Interviewer: The target is a DUF960 family protein from Agrilactobacillus.

Target sequence: MSEPENIVSHAVAYATPHFFIQLLWTYIESLQLENVRPADIQYFSICQKHDLCTIQLDQQTPKVHFKWQIKLINDQLQLPENLVLVNQDQRHILCLPHEVAEYQDFN

Starting nanobody, numbered sequentially: EVQLVESGGGLVQPGGSLRLSCVGSGRFSNSNDLGWYRQAPGQEPEFLARILLGDGTYYADSVKGRFTISRDLAKSTVYLQMDYLKPEDTAVYYCNAYDMSTKTRAWGQGTQVTVSS

Here is the predicted structure of the unmutated complex.
Amino acid sequence: MSEPENIVSHAVAYATPHFFIQLLWTYIESLQLENVRPADIQYFSICQKHDLCTIQLDQQTPKVHFKWQIKLINDQLQLPENLVLVNQDQRHILCLPHEVAEYQDFN
Amino acid sequence: EVQLVESGGGLVQPGGSLRLSCVGSGRFSNSNDLGWYRQAPGQEPEFLARILLGDGTYYADSVKGRFTISRDLAKSTVYLQMDYLKPEDTAVYYCNAYDMSTKTRAWGQGTQVTVSS
Repeated sequence: MSEPENIVSHAVAYATPHFFIQLLWTYIESLQLENVRPADIQYFSICQKHDLCTIQLDQQTPKVHFKWQIKLINDQLQLPENLVLVNQDQRHILCLPHEVAEYQDFN
Repeated sequence: EVQLVESGGGLVQPGGSLRLSCVGSGRFSNSNDLGWYRQAPGQEPEFLARILLGDGTYYADSVKGRFTISRDLAKSTVYLQMDYLKPEDTAVYYCNAYDMSTKTRAWGQGTQVTVSS
């Protein structure tokens, strides 16, 4: 059986360097190796100060918080400050906060 | 083929320090996901720390502030600096690498750390 599909919204793909998107997928997969069950919605907060980038992930059910700090080669890189991961049965959608309603099922 | 070799374990007194090393070869010489675990007899392996793509690090709460993961890419080596060691840290310590493309893990043979007064 194939793995769930990782999807990036057009807006995120446009606003975010490809290597950073790949980095986020790597971090999410690593948490699942440690038996962290992903919530339906996970929130990324990204803060860059000079060459230090702090990435935080929050979810409610189960309630967890993760924090990573990385050093970026390009300290002028423009990164989104907030991203949302919408987790569904067969896909994971990385999108902007205002796009979440577009991907959630109603009912 | 995958090889991970740990070293640096030993006997240390409480409050002491050790630095563990793990040398990777093959596809794991520059892995994007390396970690340290430990296992005491009769227990499940315990996650300690990971270093990921971009040198992002993540620690178990039990070792935050005492353990530091790092790596030297030129030597294909990941380190675990362990400070303020306690008897409860006594275990076999394992290096682990994860290959996202094949969904496979590699484990080293382990190095014994004993913290005893």

All structures and binding outcomes here are computed, not measured.

What happens with L to I at position 53 of the binder?

Designer: In CDR2, L53 rests against the target's L23 and makes a backbone hydrogen bond to Y27. With isoleucine, predicted binding is weaker, and the placement is too uncertain to explain why. The starting design remains the reference, the best so far, on which each edit is made.

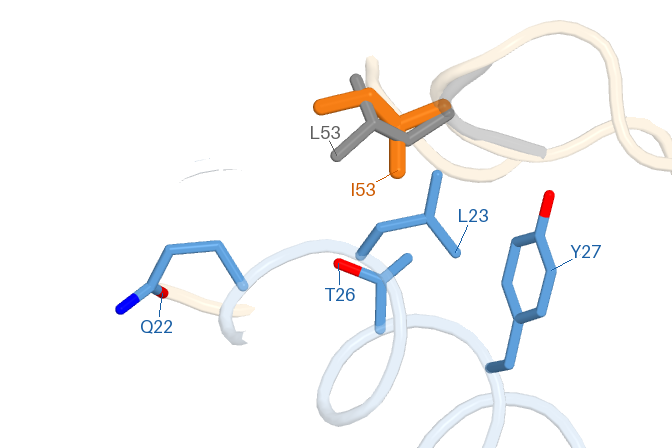
L to I at position 53 near target L23, T26 and Y27, with the old side chain gray, the new orange and the target blue. Each close-up shows one of several predicted models, with close polar atoms joined by dashes; the text goes by what most predictions agree on, which may be fewer bonds.

Interviewer: And G to D at position 54?

Designer: This CDR2 glycine only grazes the target's L23, I70 and K71. The edit is predicted to be very damaging, leaving no reliable binding position. The loop may need glycine's flexibility or small size.

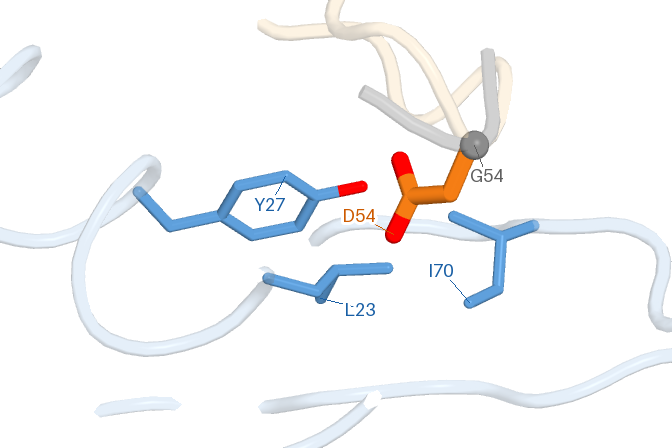
G to D at position 54, overlaid on the reference pose, near target L23, Y27 and I70.

Interviewer: What about R to W at position 105, in CDR3?

Designer: R105 forms a salt bridge with the target's E34. Predicted binding is much weaker, with no settled arrangement. Tryptophan cannot pair charges, and its rigid bulk may fit poorly.

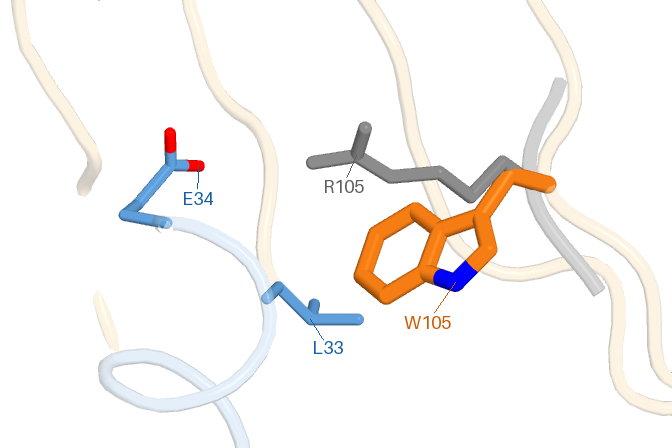
R to W at position 105, overlaid on the reference pose, near target L33 and E34.

Interviewer: How does D to F at position 33 fare?

Designer: D33, in CDR1, just brushes the target's S30 and L33. Phenylalanine is predicted to be advantageous, and this design becomes the reference. The ring lies across the target helix at T26, E29, S30 and L33, probably adding nonpolar contact while removing a negative charge near E29.

Other contacts shift too. The binder's R50 reaches L33, L53 reaches T26, and T57 gains a backbone hydrogen bond with Q69. Its Y37 stops nestling against E34, and the hydrogen bonds from R50 to S30 and G56 to Y27 disappear.

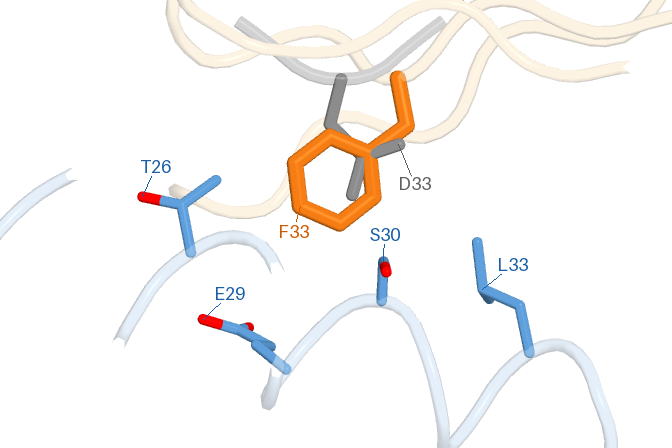
D to F at position 33, near target T26, E29, S30 and L33.

Interviewer: Suppose we combine F to Y at position 33 with Y to K at position 58.

Designer: F33 covers that helix patch, while Y58 in CDR2 now contacts the target's E34, F66 and W68. The pair makes predicted binding far weaker and the placement unreliable. An added hydroxyl or a lost ring could be responsible, so we keep neither edit.

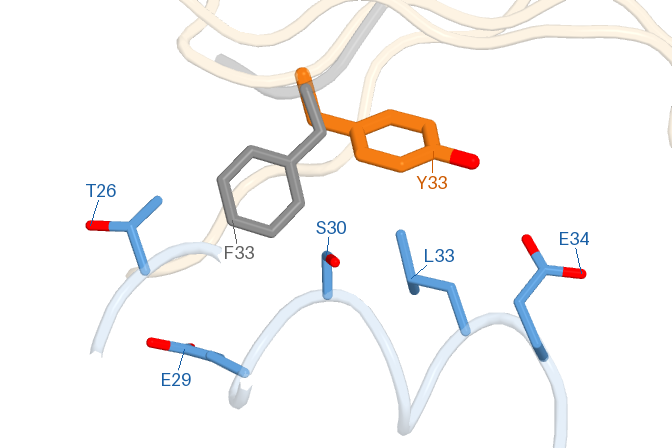
F to Y at position 33, overlaid on the reference pose, near target T26, E29, S30, L33 and E34.

Interviewer: And L to D at position 52 with Y to N at position 58?

Designer: L52, in CDR2, leans on the target's Y27 and S30, and Y58 on E34, F66 and W68. Together the edits are predicted to be severely damaging, with no dependable fit. Both short polar replacements plausibly give up contact with aromatic rings, but their effects cannot be separated.

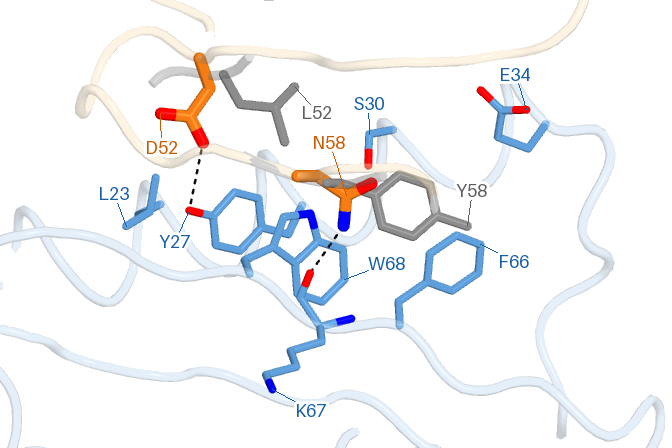
L to D at position 52 and Y to N at position 58, near target Y27, S30, E34, F66 and W68.

Interviewer: What about L to Y at position 52 with T to N at position 57?

Designer: L52 touches Y27 and S30, and T57 bonds backbone to backbone with the target's Q69. Predicted binding is much weaker, and the complex is poorly defined. Tyrosine might crowd the site, or asparagine might alter the backbone's preferred shape.

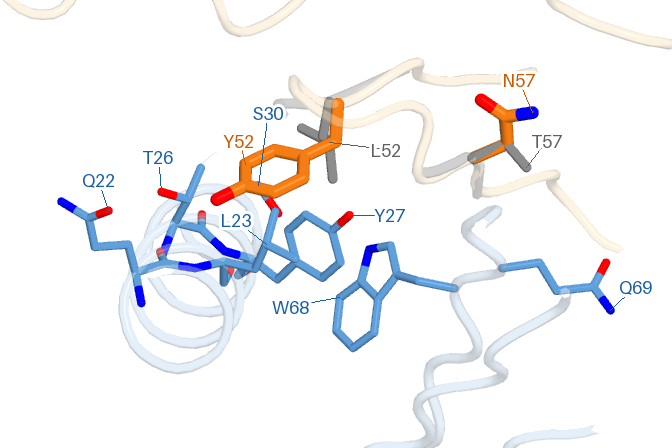
L to Y at position 52 and T to N at position 57, overlaid on the reference pose, near target Y27, S30, W68 and Q69.

Interviewer: Take Y to W at position 58 alone.

Designer: The tyrosine meets the target's E34, F66 and W68. With tryptophan, predicted binding is weaker. It retains E34 and F66 but loses W68, and the binder's T57 loses its bond to Q69. The larger ring may nudge CDR2 away from the target strand.

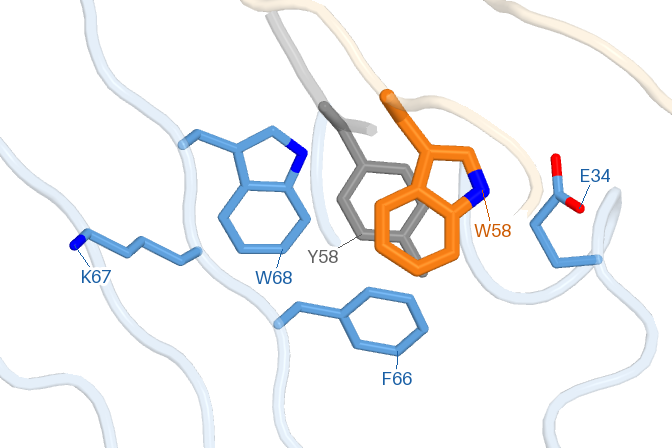
Y to W at position 58, near target E34, F66, K67 and W68.

Interviewer: And R to A at position 105?

Designer: In the current reference, R105 lies against the target's L33. Alanine is predicted to be highly damaging, and no clear binding position emerges. It may be too short to reach L33, and it removes positive charge near an acidic surface.

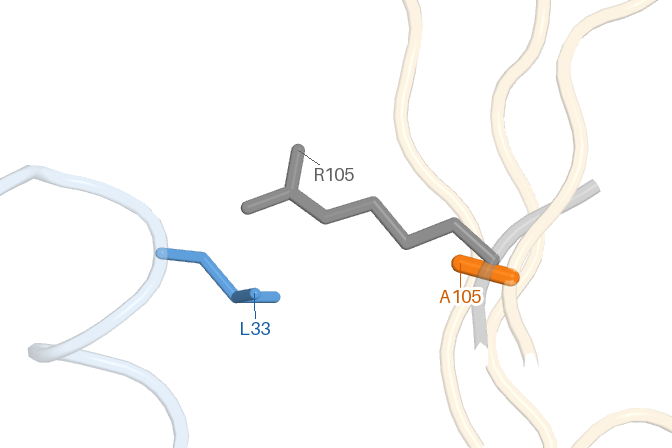
R to A at position 105, overlaid on the reference pose, near target L33.

Interviewer: What does Y to P at position 58 do?

Designer: It replaces the ring touching E34, F66 and W68. Predicted binding becomes far weaker, with the placement in doubt. Proline has little reach and no backbone NH, so it could distort the binder's strand beside T57.

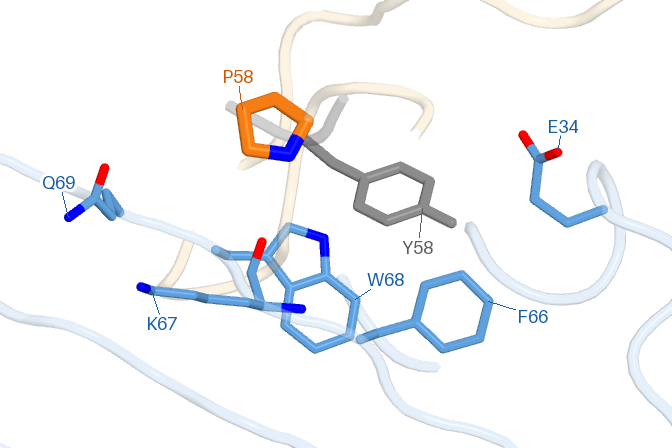
Y to P at position 58, overlaid on the reference pose, near target E34, F66, W68 and Q69.

Interviewer: How about R to Y at position 105?

Designer: Here the arginine's partner is still L33. Tyrosine is predicted to be very damaging, with no trustworthy arrangement. Small and aromatic replacements both fare poorly, suggesting that arginine's charge or flexible length matters.

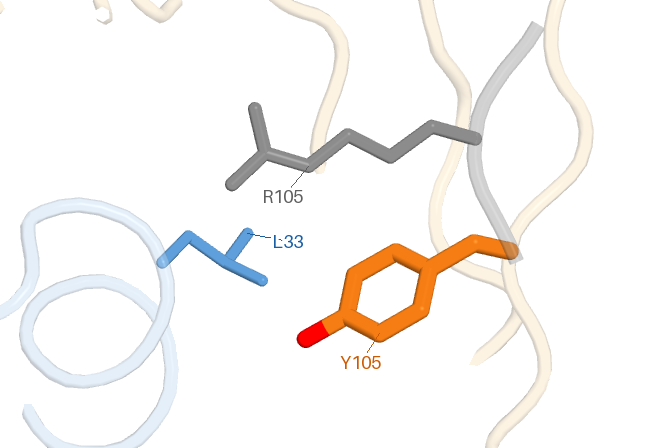
R to Y at position 105, near target L33.

Interviewer: Consider L to A at position 52 with D to G at position 55.

Designer: L52 sits against the target's Y27 and S30, while D55 in CDR2 skims Q69 and I70. Much weaker binding is predicted, without a settled fit. Alanine could leave a gap, or glycine could loosen the loop.

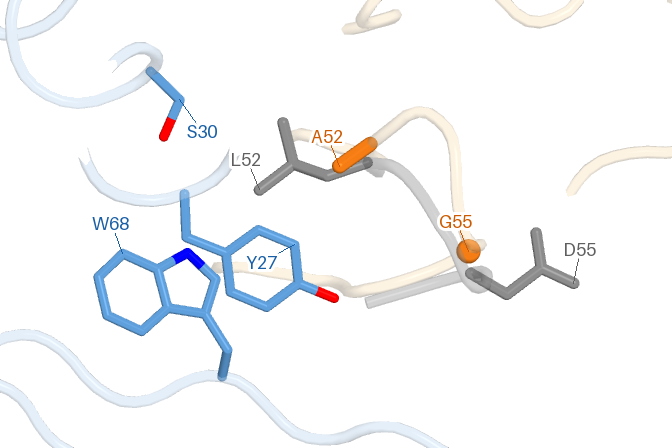
L to A at position 52 and D to G at position 55, overlaid on the reference pose, near target Y27, S30 and W68.

Interviewer: And R to G at position 50 with T to D at position 57?

Designer: R50, in CDR2, contacts the target's L33 and forms a salt bridge with E34, while T57 holds Q69 through its backbone. This combination is predicted to be severely damaging, leaving the orientation uncertain. Losing the salt bridge and adding negative charge could each contribute.

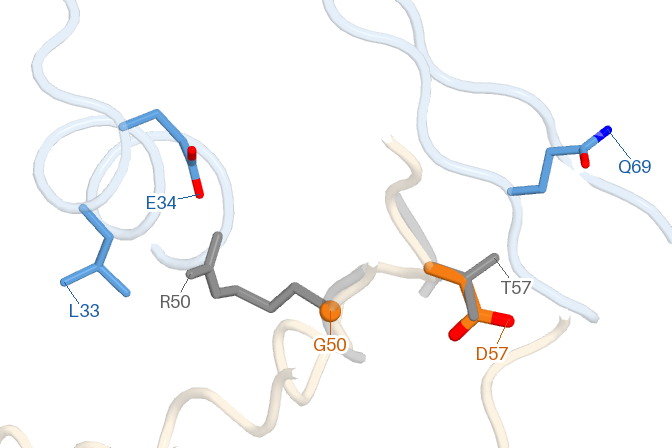
R to G at position 50 and T to D at position 57, overlaid on the reference pose, near target L33, E34 and Q69.

Interviewer: What of F to R at position 33 with Y to N at position 98?

Designer: F33 spans the target's T26, E29, S30 and L33, and Y98 in CDR3 also touches L33. Predicted binding is far weaker, and no reliable complex appears. Removing both rings probably uncovers that leucine, though neither edit can be blamed alone.

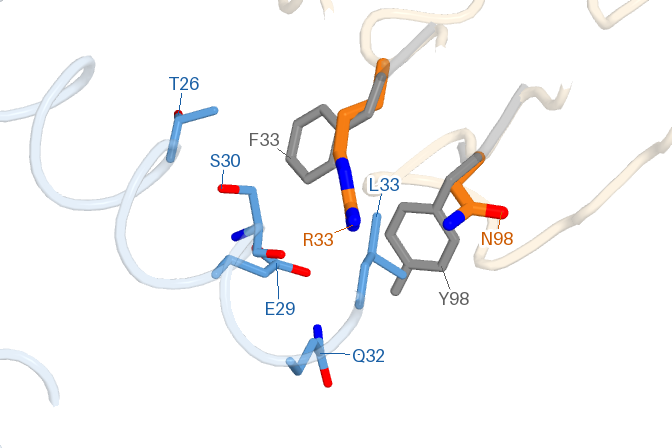
F to R at position 33 and Y to N at position 98, overlaid on the reference pose, near target T26, E29, Q32 and L33.

Interviewer: And S to N at position 31 with Y to R at position 58?

Designer: S31, in CDR1, has no consistent target contact, while Y58 touches E34, F66 and W68. Predicted binding is stronger, so both edits enter the reference. R58 forms a salt bridge with E34 and still lies against F66 and W68, although the binder's L52 loses S30. Arginine's flat, charged tip suits an acid flanked by aromatic rings. N31 makes no lasting contact, but an indirect contribution remains possible.

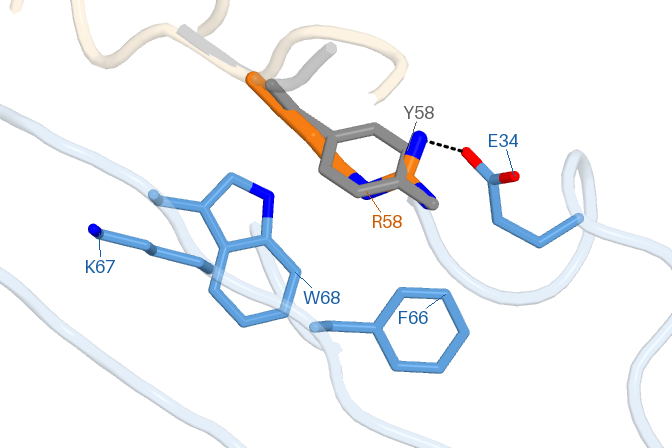
Y to R at position 58, near target E34, F66, K67 and W68.

Interviewer: What happens with L to R at position 53?

Designer: L53 touches the target's L23 and T26, with its backbone bonded to Y27. Arginine is predicted to be very damaging. Those contacts persist, though the binder's R58 loses W68. A long, charged side chain may sit poorly beside L23, but the contacts hardly explain so large a drop.

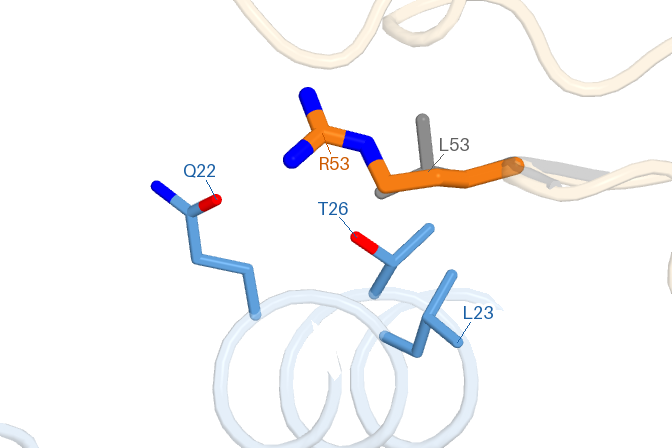
L to R at position 53, near target Q22, L23 and T26.

Interviewer: And L to T at the same position?

Designer: We start from the same leucine, against L23, T26 and Y27. Threonine makes predicted binding stronger and joins the reference. It keeps the L23 contact and the backbone bond to Y27, and adds a hydrogen bond to T26. The binder's L52 also gains W68, and Y98 gains E29. Since isoleucine is branched in the same way, the benefit likely comes from the hydroxyl or the smaller size.

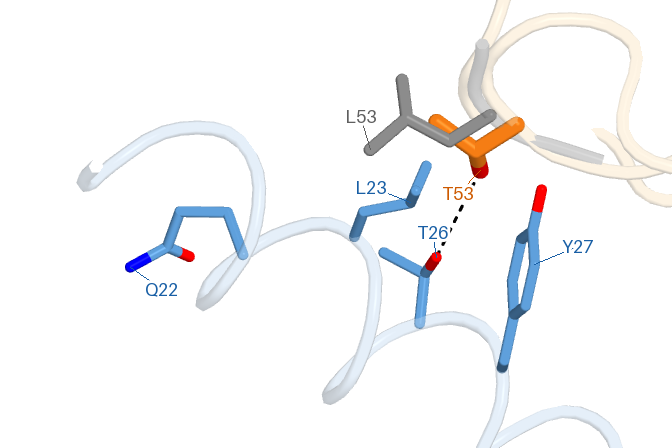
L to T at position 53, near target Q22, L23, T26 and Y27.

Interviewer: What about G to A at position 56?

Designer: In this reference, the CDR2 glycine again has a backbone hydrogen bond to the target's Y27. With alanine, predicted binding is much weaker. Simple contact with Y27 replaces that bond. The binder's L52 regains S30, but T53 loses its bond to T26 and R58 loses W68. Even a methyl group seems enough to shift the loop.

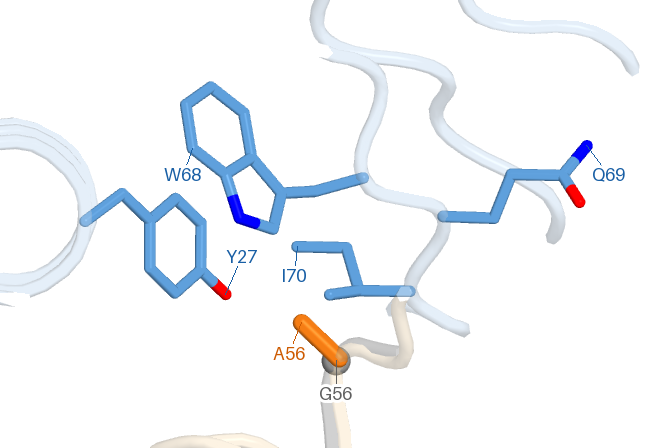
G to A at position 56, near target Y27, W68, Q69 and I70.

Interviewer: Which design comes out best overall?

Designer: The one carrying S to N at position 31, D to F at position 33, L to T at position 53 and Y to R at position 58. Its predicted binding is far stronger than the starting design's, with moderate confidence in the interface.

Its sequence: EVQLVESGGGLVQPGGSLRLSCVGSGRFSNNNFLGWYRQAPGQEPEFLARILTGDGTRYADSVKGRFTISRDLAKSTVYLQMDYLKPEDTAVYYCNAYDMSTKTRAWGQGTQVTVSS

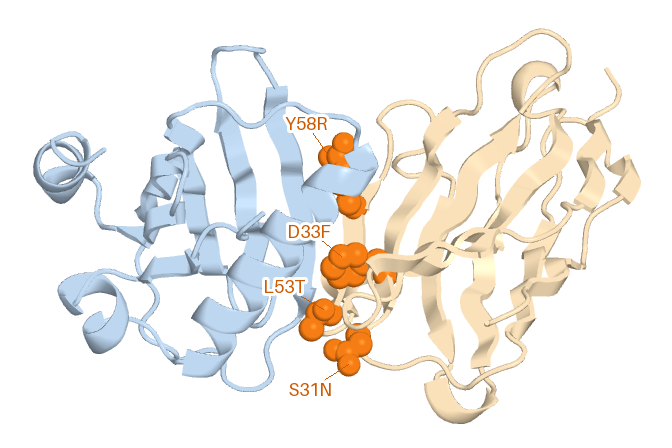
The final complex, with the target pale blue, the binder pale orange and the changed side chains as orange spheres.

Interviewer: So what does this target want from a binder?

Designer: The predictions favor nonpolar cover on its helix, with positive charges meeting its glutamates. The binder's F33, Y98, M100 and R105 cover the stretch from T26 to L33, with Y98 also hydrogen bonding to E29 and Q32. R50 and R58 pair with the target's E34, and K103 with E29.

In CDR2, they favor a small hydroxyl-bearing side chain at 53, glycines at 54 and 56, and a backbone at 57 that can bond to the target's Q69. Leucine at 52 fits against Y27 and W68, though its replacements only appear in paired edits. Position 58 suits a long, flat-tipped side chain reaching F66 and W68.

They argue against replacing R105 or those glycines, against isoleucine or arginine at 53, and against tryptophan or proline at 58. The binder's K64 also sits near the target's K67, a possible repulsion that remains untested.